# Reading a minibinder interface with a DUF2493 protein

Target, a DUF2493 domain-containing protein from Bacteroidales: MRLAIVGSRICPPVDIASYISVNPDTIVSGGATGADSFAKEYAVKNNIPIVEYLPEYWKYGRRAPIIRNIQIVENCDSILAFWNGFSRGTKFTIEYAAKKGVPCKVVRIS

Starting minibinder, 66 residues: GHFTEYDAYFAEHVTGRSIEALQKRDGRKMSAKEQDDLEKKVRAFVKNNPEIRDAEKARRKIVALQ

Predicted starting complex, target first:
Amino acid sequence: MRLAIVGSRICPPVDIASYISVNPDTIVSGGATGADSFAKEYAVKNNIPIVEYLPEYWKYGRRAPIIRNIQIVENCDSILAFWNGFSRGTKFTIEYAAKKGVPCKVVRIS
Amino acid sequence: GHFTEYDAYFAEHVTGRSIEALQKRDGRKMSAKEQDDLEKKVRAFVKNNPEIRDAEKARRKIVALQ
Repeated sequence: MRLAIVGSRICPPVDIASYISVNPDTIVSGGATGADSFAKEYAVKNNIPIVEYLPEYWKYGRRAPIIRNIQIVENCDSILAFWNGFSRGTKFTIEYAAKKGVPCKVVRIS
Repeated sequence: GHFTEYDAYFAEHVTGRSIEALQKRDGRKMSAKEQDDLEKKVRAFVKNNPEIRDAEKARRKIVALQ
């Protein structure tokens, strides 16, 4: 089971473990700051392999951040999203996951 | 020029990286107002500099202007 952990750039420290009932075989993230940093810390602490999808600006130009978010949704089995309520990138990921039928739990953060 | 939906996603990404860099440089957290003001500057920069397509290059130029 591949769990994607995504979130807004303004993400306070979160207890990711409290939202996970069974540890995944792989963690998928965007390699950014905020929620992605905590996803990496959780993966390392629990010896879970992590796969990071980084924006490929040389290939996609300004579309790279959103294409990276599409790649995340298309390469995971479920999503844990930490969303501040206004991030466009995180909102896109949540909405795209719903469109593709990927289970997505949204945790609202302040 | 145009300010597309993809420019908005790009600008959001550049803003986040710029906030991180400025907080590290200045040794303090940016206020919500400072972050909003920076986002407006980043959006204007992105609109006025269509040839800049890499977030790290944009971040470096934004930080240099602050």

The target site combines positively charged R9, R62 and R88 with aromatic and nonpolar surface from Y57, P65, I66 and F92. The binder meets it mainly through helix 1, with further contacts from helix 2, the following loop and the start of helix 3.

All structures and effects on binding here come from computed models of the complex, with nothing measured. Each design is built on and compared with the reference, meaning the best design so far. Below, target residues are labelled as such, and all others belong to the binder.

## Helix 1 and the loop

Design 1. What does Y9L/I19K/I52M do to the starting design?

Prediction: The modelled interface deteriorates sharply, and the binder has no reliable placement. In the reference, Y9 lies against target I66, R88, G89 and F92, I19 meets target R9, and the I52 backbone hydrogen-bonds to target R62. Leucine may cover less surface than the ring, and lysine may repel the arginine, but the effects cannot be separated.

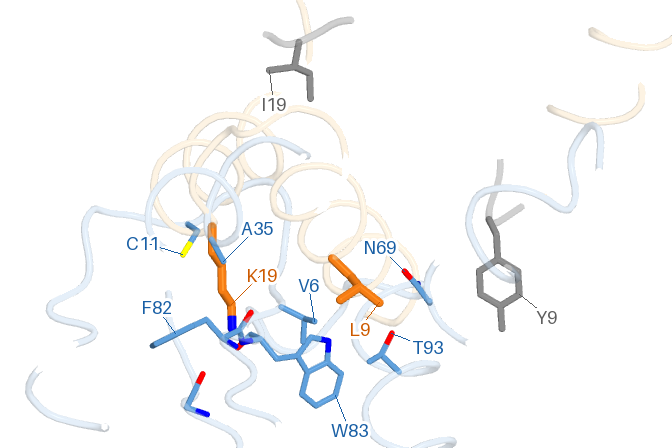
Y9L and I19K overlaid on the reference pose, with old side chains gray, new ones orange and target residues, including C11, N69 and W83, blue. These views use one predicted model apiece and draw its polar contacts as dashes; the discussion ignores those that don't recur across predictions.

Design 2. How does E12P/I52Y/R53K fare?

Prediction: It underperforms badly in silico, leaving its new contacts uncertain. E12 normally hydrogen-bonds to target S87 and the backbone of target R88 and G89. Proline cannot reproduce those bonds and tends to distort helices. The loop replacements, beside target G61 and R62, may also contribute.

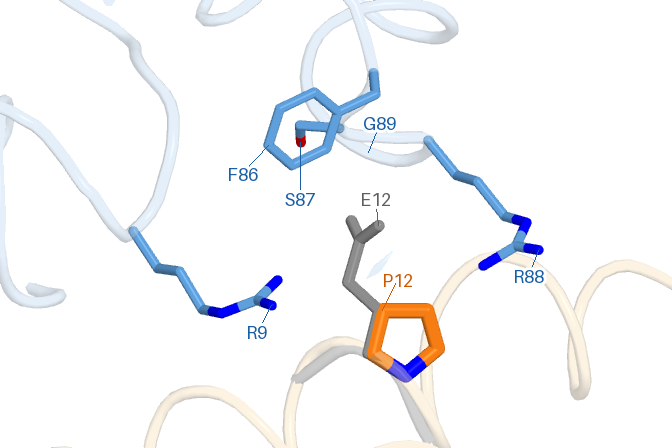
E12P on the reference pose, with target S87, R88 and G89.

## The start of helix 3

Design 3. What follows from A55G?

Prediction: The modelled interface improves greatly, and this design becomes the reference. A55 rests against target Y57, whereas glycine only grazes it. Meanwhile, F10 gains contact with target P65, and H13 with target P55. Removing the methyl group, or freeing the backbone, plausibly lets helix 1 settle closer.

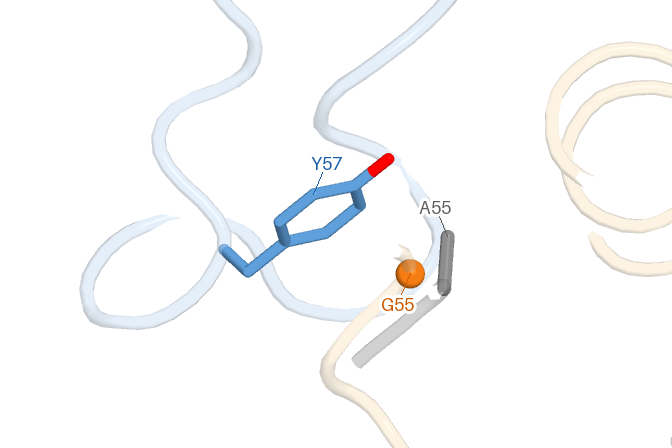
A55G with target Y57.

## Around target R62 and R88

Design 4. With G55 carried forward, what does D7Q/T15N/I52Y do?

Prediction: The design falls far behind in silico and cannot be positioned with confidence. Glutamine removes the charge that lets D7 form a salt bridge with target R62, a plausible cost. However, T15, against target R9, and I52, in the loop that holds target R62, change too.

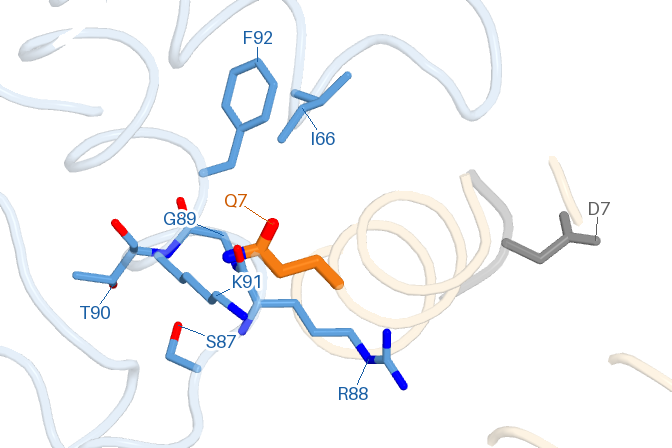
D7Q on the reference pose, with target I66, R88 and F92.

Design 5. How does D7H/Y9A/D54F compare?

Prediction: It underperforms by a wide margin, with no dependable model of the complex. Histidine is a poor substitute for an acid facing target R62, and alanine removes the ring covering target I66 and F92. Phenylalanine adds bulk where D54 meets target Y57. Any of these could be responsible.

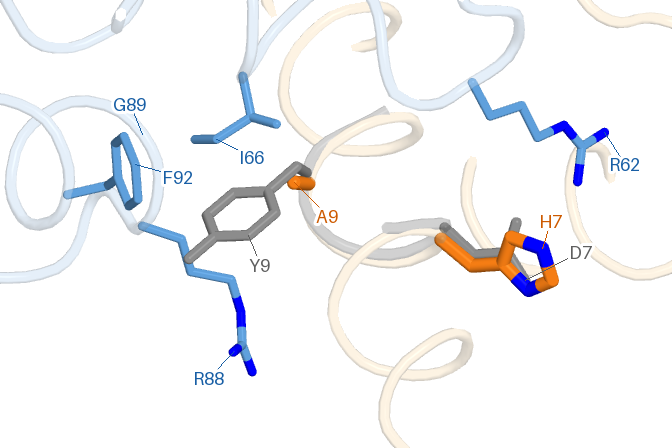
Y9A and D7H on the reference pose, with target R62, I66 and F92.

Design 6. What happens with D7N/Y9E/E39R?

Prediction: The modelled interface deteriorates severely and loses its defined arrangement. In this reference, D7 pairs with target R62, and E39 in helix 2 with target R9. Neutralizing one acid and reversing the other's charge probably costs those attractions, while Y9E brings a carboxylate to a largely nonpolar patch.

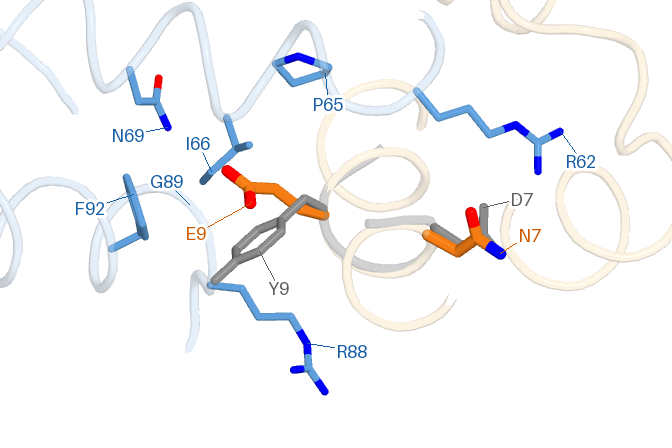
Y9E and D7N on the reference pose, with target R62, I66 and F92.

## The flanks at target T33 and G61

Design 7. What is the effect of R17N/P50H/E56W?

Prediction: This design strongly underperforms in silico, and its placement is unclear. R17 in helix 1 lies against target T33, while P50 and E56 only brush target R62 and Y57, respectively. These modest contacts do not readily explain so large a loss.

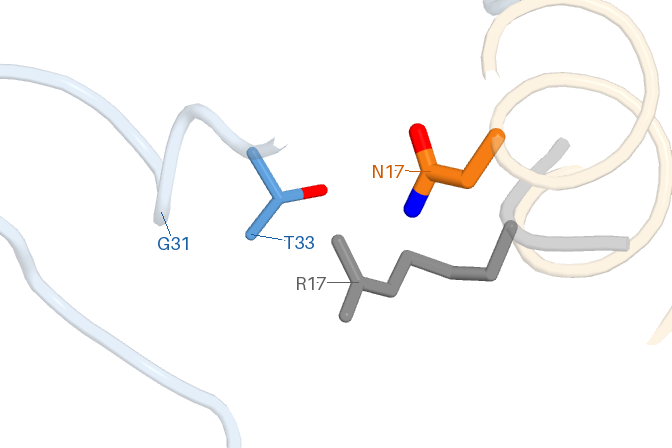
R17N on the reference pose, with target G31 and T33.

Design 8. Where does A8V/E20P/G55P stand?

Prediction: Far below the reference, with no trustworthy binding geometry in the model. E20P removes the side chain that hydrogen-bonds to target T33, whereas A8 and G55 hardly reach target R88 and Y57. Both prolines enter helices, so backbone strain is another possible cause.

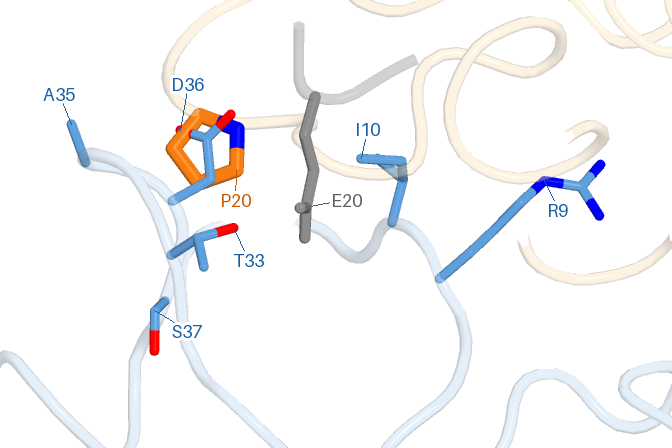
E20P on the reference pose, with target R9, I10 and T33.

Design 9. What does R53D do?

Prediction: The modelled interface is essentially unchanged, and the replacement is not kept. Aspartate sits against target G61 just as arginine does. Since reversing the charge matters so little, this loop contact probably depends more on position than on side-chain chemistry.

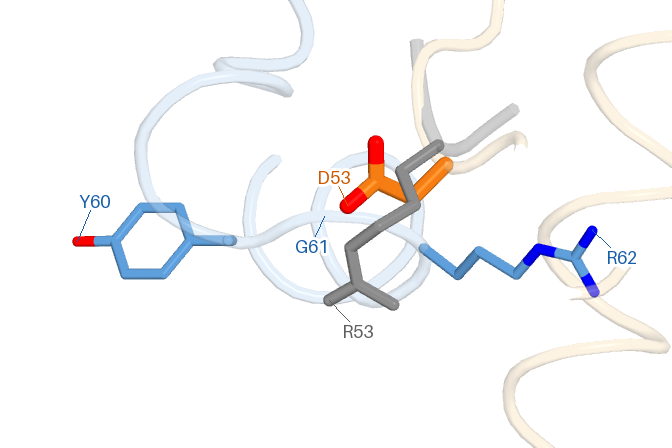
R53D with target Y60, G61 and R62.

## Near target R9 and across to R62

Design 10. How does G16Q/I52E/G55L perform?

Prediction: It underperforms heavily in silico and finds no clear position on the target. G16 and G55 make only glancing contact with target R9 and Y57, so larger side chains might crowd those spots. I52E also puts a charge at a hydrophobic loop position, which leaves the cause open.

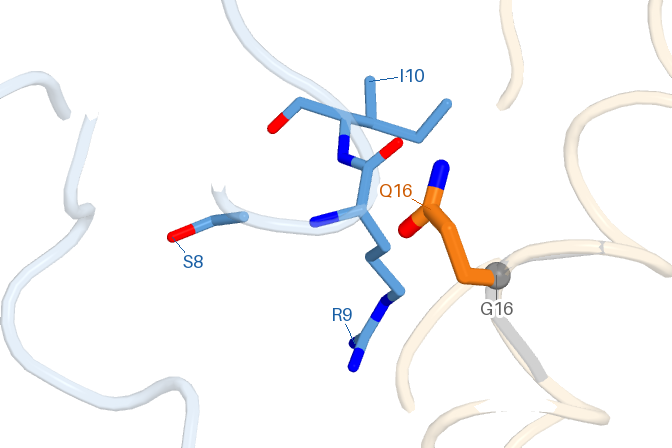
G16Q on the reference pose, with target S8, R9 and I10.

Design 11. What comes of Q35F in helix 2?

Prediction: The modelled interface deteriorates drastically, with no reliable view of the new contacts. Q35 only skims target R9 and I10, so lost contact does not explain the result. A rigid, nonpolar ring may fit poorly here or disturb the binder's own helices.

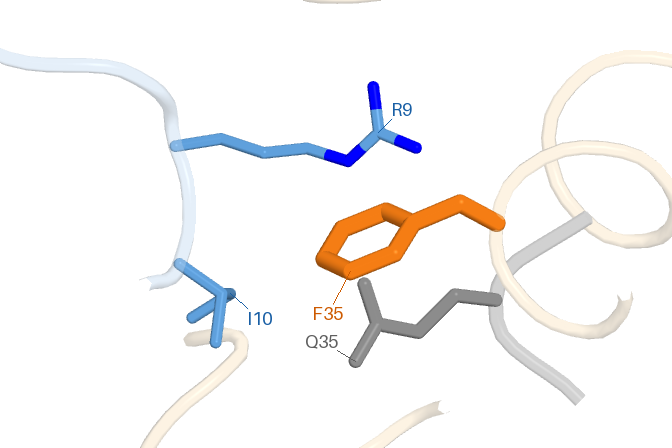
Q35F on the reference pose, with target R9 and I10.

Design 12. What about D7Q/R17D/I52T?

Prediction: The design does much worse in silico, and its orientation is uncertain. D7Q again removes the charge facing target R62, R17D reverses a charge beside target T33, and I52T makes the loop more polar. Both helix 1 and the loop may lose their hold on target R62.

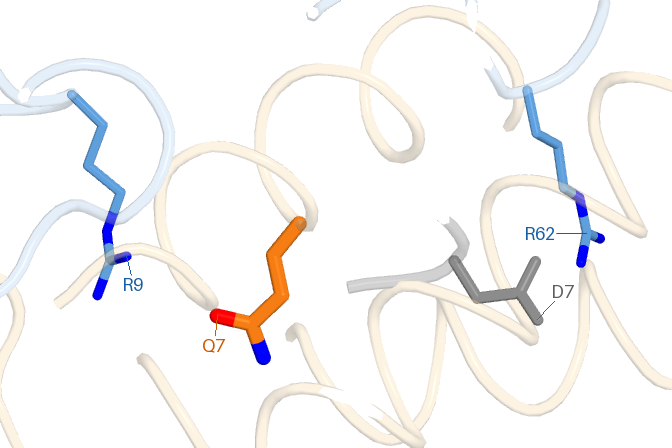
D7Q on the reference pose, with target R9 and R62.

## Between target Y57 and R62

Design 13. How does the interface respond to F10I/P50D/I52V?

Prediction: It deteriorates greatly in the model, and no convincing complex emerges. F10 in helix 1 nestles among target Y57, R62 and P65, where branched isoleucine may fit less well than a flat ring. The other replacements could loosen the loop beside target R62.

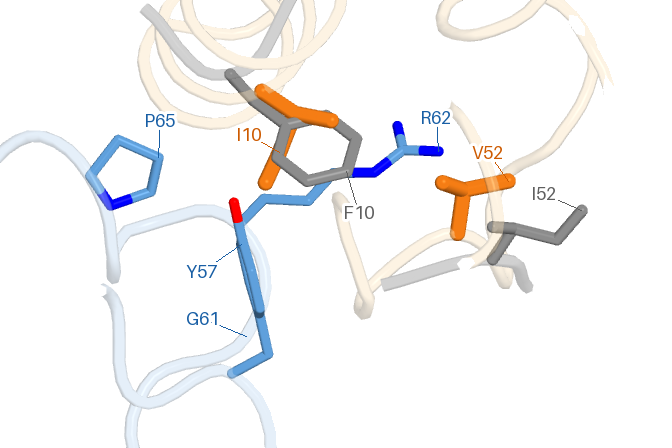
F10I and I52V on the reference pose, with target Y57, R62 and P65.

Design 14. How does F10Y/R17E/P50A fare?

Prediction: It underperforms severely in silico, without a secure placement. Tyrosine keeps the ring but adds a hydroxyl that may be hard to accommodate among target Y57, R62 and P65. R17 near target T33 and P50 in the loop also change, so the hydroxyl cannot be singled out.

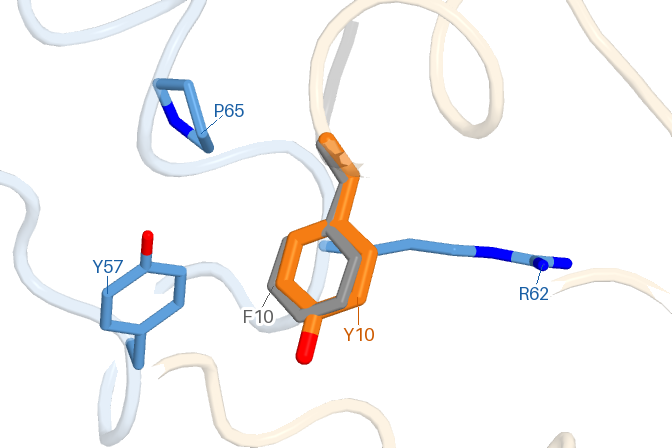
F10Y with target Y57, R62 and P65.

Design 15. What does I52E do alone?

Prediction: The modelled interface deteriorates sharply and becomes ill-defined. An acid might seem to suit target R62, but I52 bonds to it through the backbone. Isoleucine's shape and hydrophobicity probably help position that backbone, an inference consistent with the poor showing of every design that replaces it, even with valine or methionine.

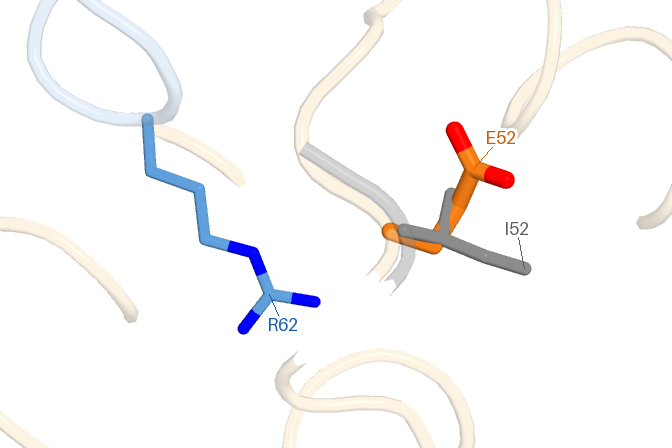
I52E on the reference pose, with target R62.

## The polar surface from target R88 to R9

Design 16. What results from E12G/I19L/R53A?

Prediction: The design underperforms greatly in silico, and its contacts cannot be assigned. Glycine removes the carboxylate that bonds to target S87, R88 and G89, and may destabilize helix 1. This seems a likelier cause than the changes beside target R9 and G61, though it is not isolated.

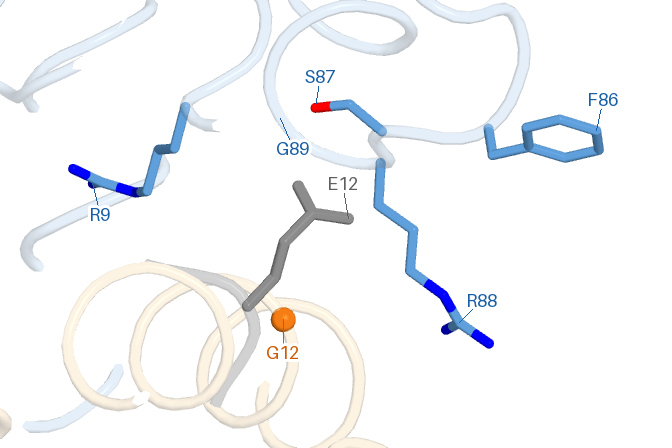
E12G with target S87, R88 and G89.

Design 17. What results from A8E/H13D/R53D?

Prediction: The design outperforms the reference in silico and takes its place. Where A8 scarcely reaches target R88, E8 lies along it and forms a salt bridge. D13 gives up histidine's contacts with target P55 and R68, keeps those with target Y57 and P65, and pairs with target R9. D53 stays against target G61.

Elsewhere, E20 gains a salt bridge to target R9, I19 loses its contact with that residue, and R17 brings a like charge near it. F10 leaves target P65. Because R53D alone is neutral, the new acids in helix 1 probably supply the gain by complementing the target's arginines, although their separate shares are unknown.

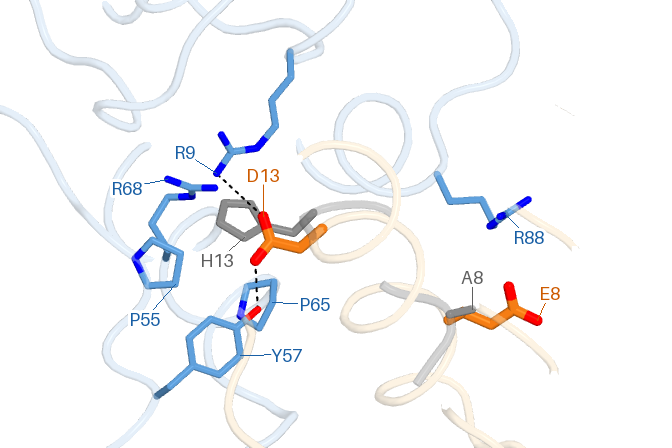
H13D and A8E with target R9, Y57, P65 and R88.

Design 18. On this reference, what does I19E/E20D/V46I do?

Prediction: The modelled interface deteriorates steeply, leaving no credible placement. I19 now touches target I10, a nonpolar partner ill suited to glutamate. Aspartate may be too short to keep E20's bonds to target R9 and T33, and V46I adds bulk where the helix 2 backbone bonds to target R62. Extra negative charge is no guarantee of improvement.

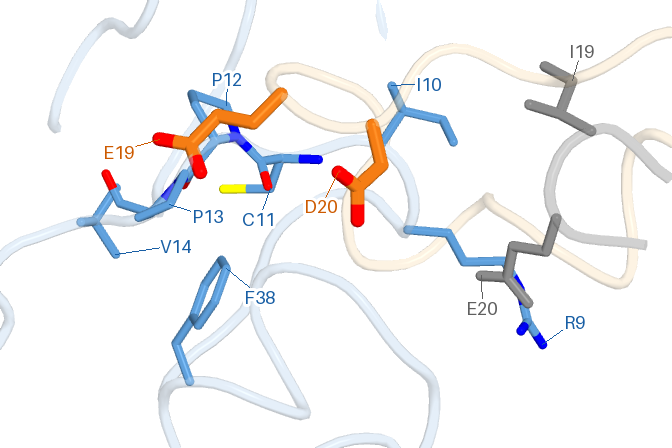
E20D and I19E on the reference pose, with target R9, I10 and C11.

Design 19. How does E39Q compare?

Prediction: It performs about the same in silico, so the reference stays. E39 now pairs with target R88, while glutamine makes no consistent target contact, and E20 also loses its link to target R9. These bridges appear dispensable here, perhaps because E8 and D13 engage the same arginines.

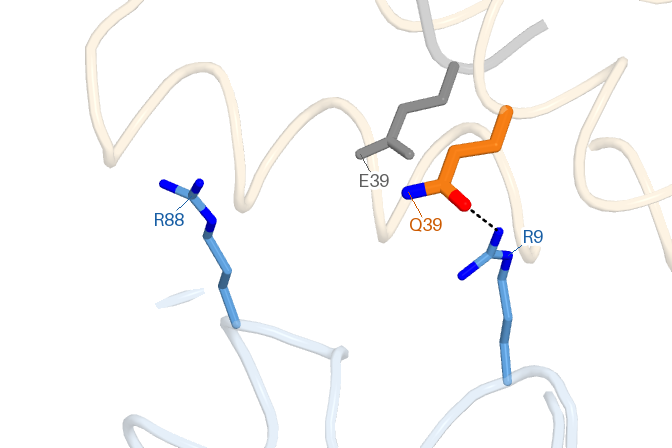
E39Q with target R9 and R88.

## The whole interface

The best design overall is design 17, which carries A8E/H13D/R53D/A55G and far outperforms the start in silico, with a confidently predicted interface.

Its sequence: GHFTEYDEYFAEDVTGRSIEALQKRDGRKMSAKEQDDLEKKVRAFVKNNPEIDDGEKARRKIVALQ

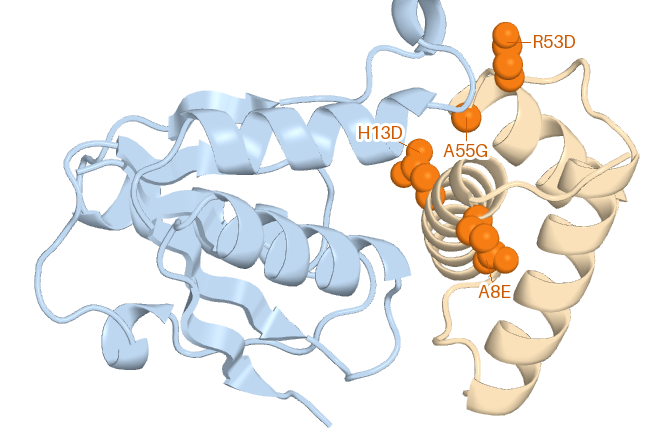
The final complex, with the target pale blue, the binder pale orange and side chains that differ from the start as orange spheres.

The predictions favor a helix 1 with an aromatic center bordered by acids. Y6 and Y9 cover the surface around target I66, and F10 meets target Y57 and R62. D7 pairs with target R62, E8 with target R88 and D13 with target R9, while E12 hydrogen-bonds to the target S87–G89 segment and E20 to target T33. Support for these positions comes from modelled contacts and combined replacements, and Y6 is never varied.

Beyond helix 1, the models favor holding target R62 with the backbone of V46, N49 and I52, keeping isoleucine at position 52, and placing glycine at position 55 beside target Y57. Position 39 tolerates glutamine, and position 53 either charge. They disfavor glutamate at 52 and phenylalanine at 35, along with combinations that put proline in the helices, remove the central rings or take the acids from positions 7 and 12.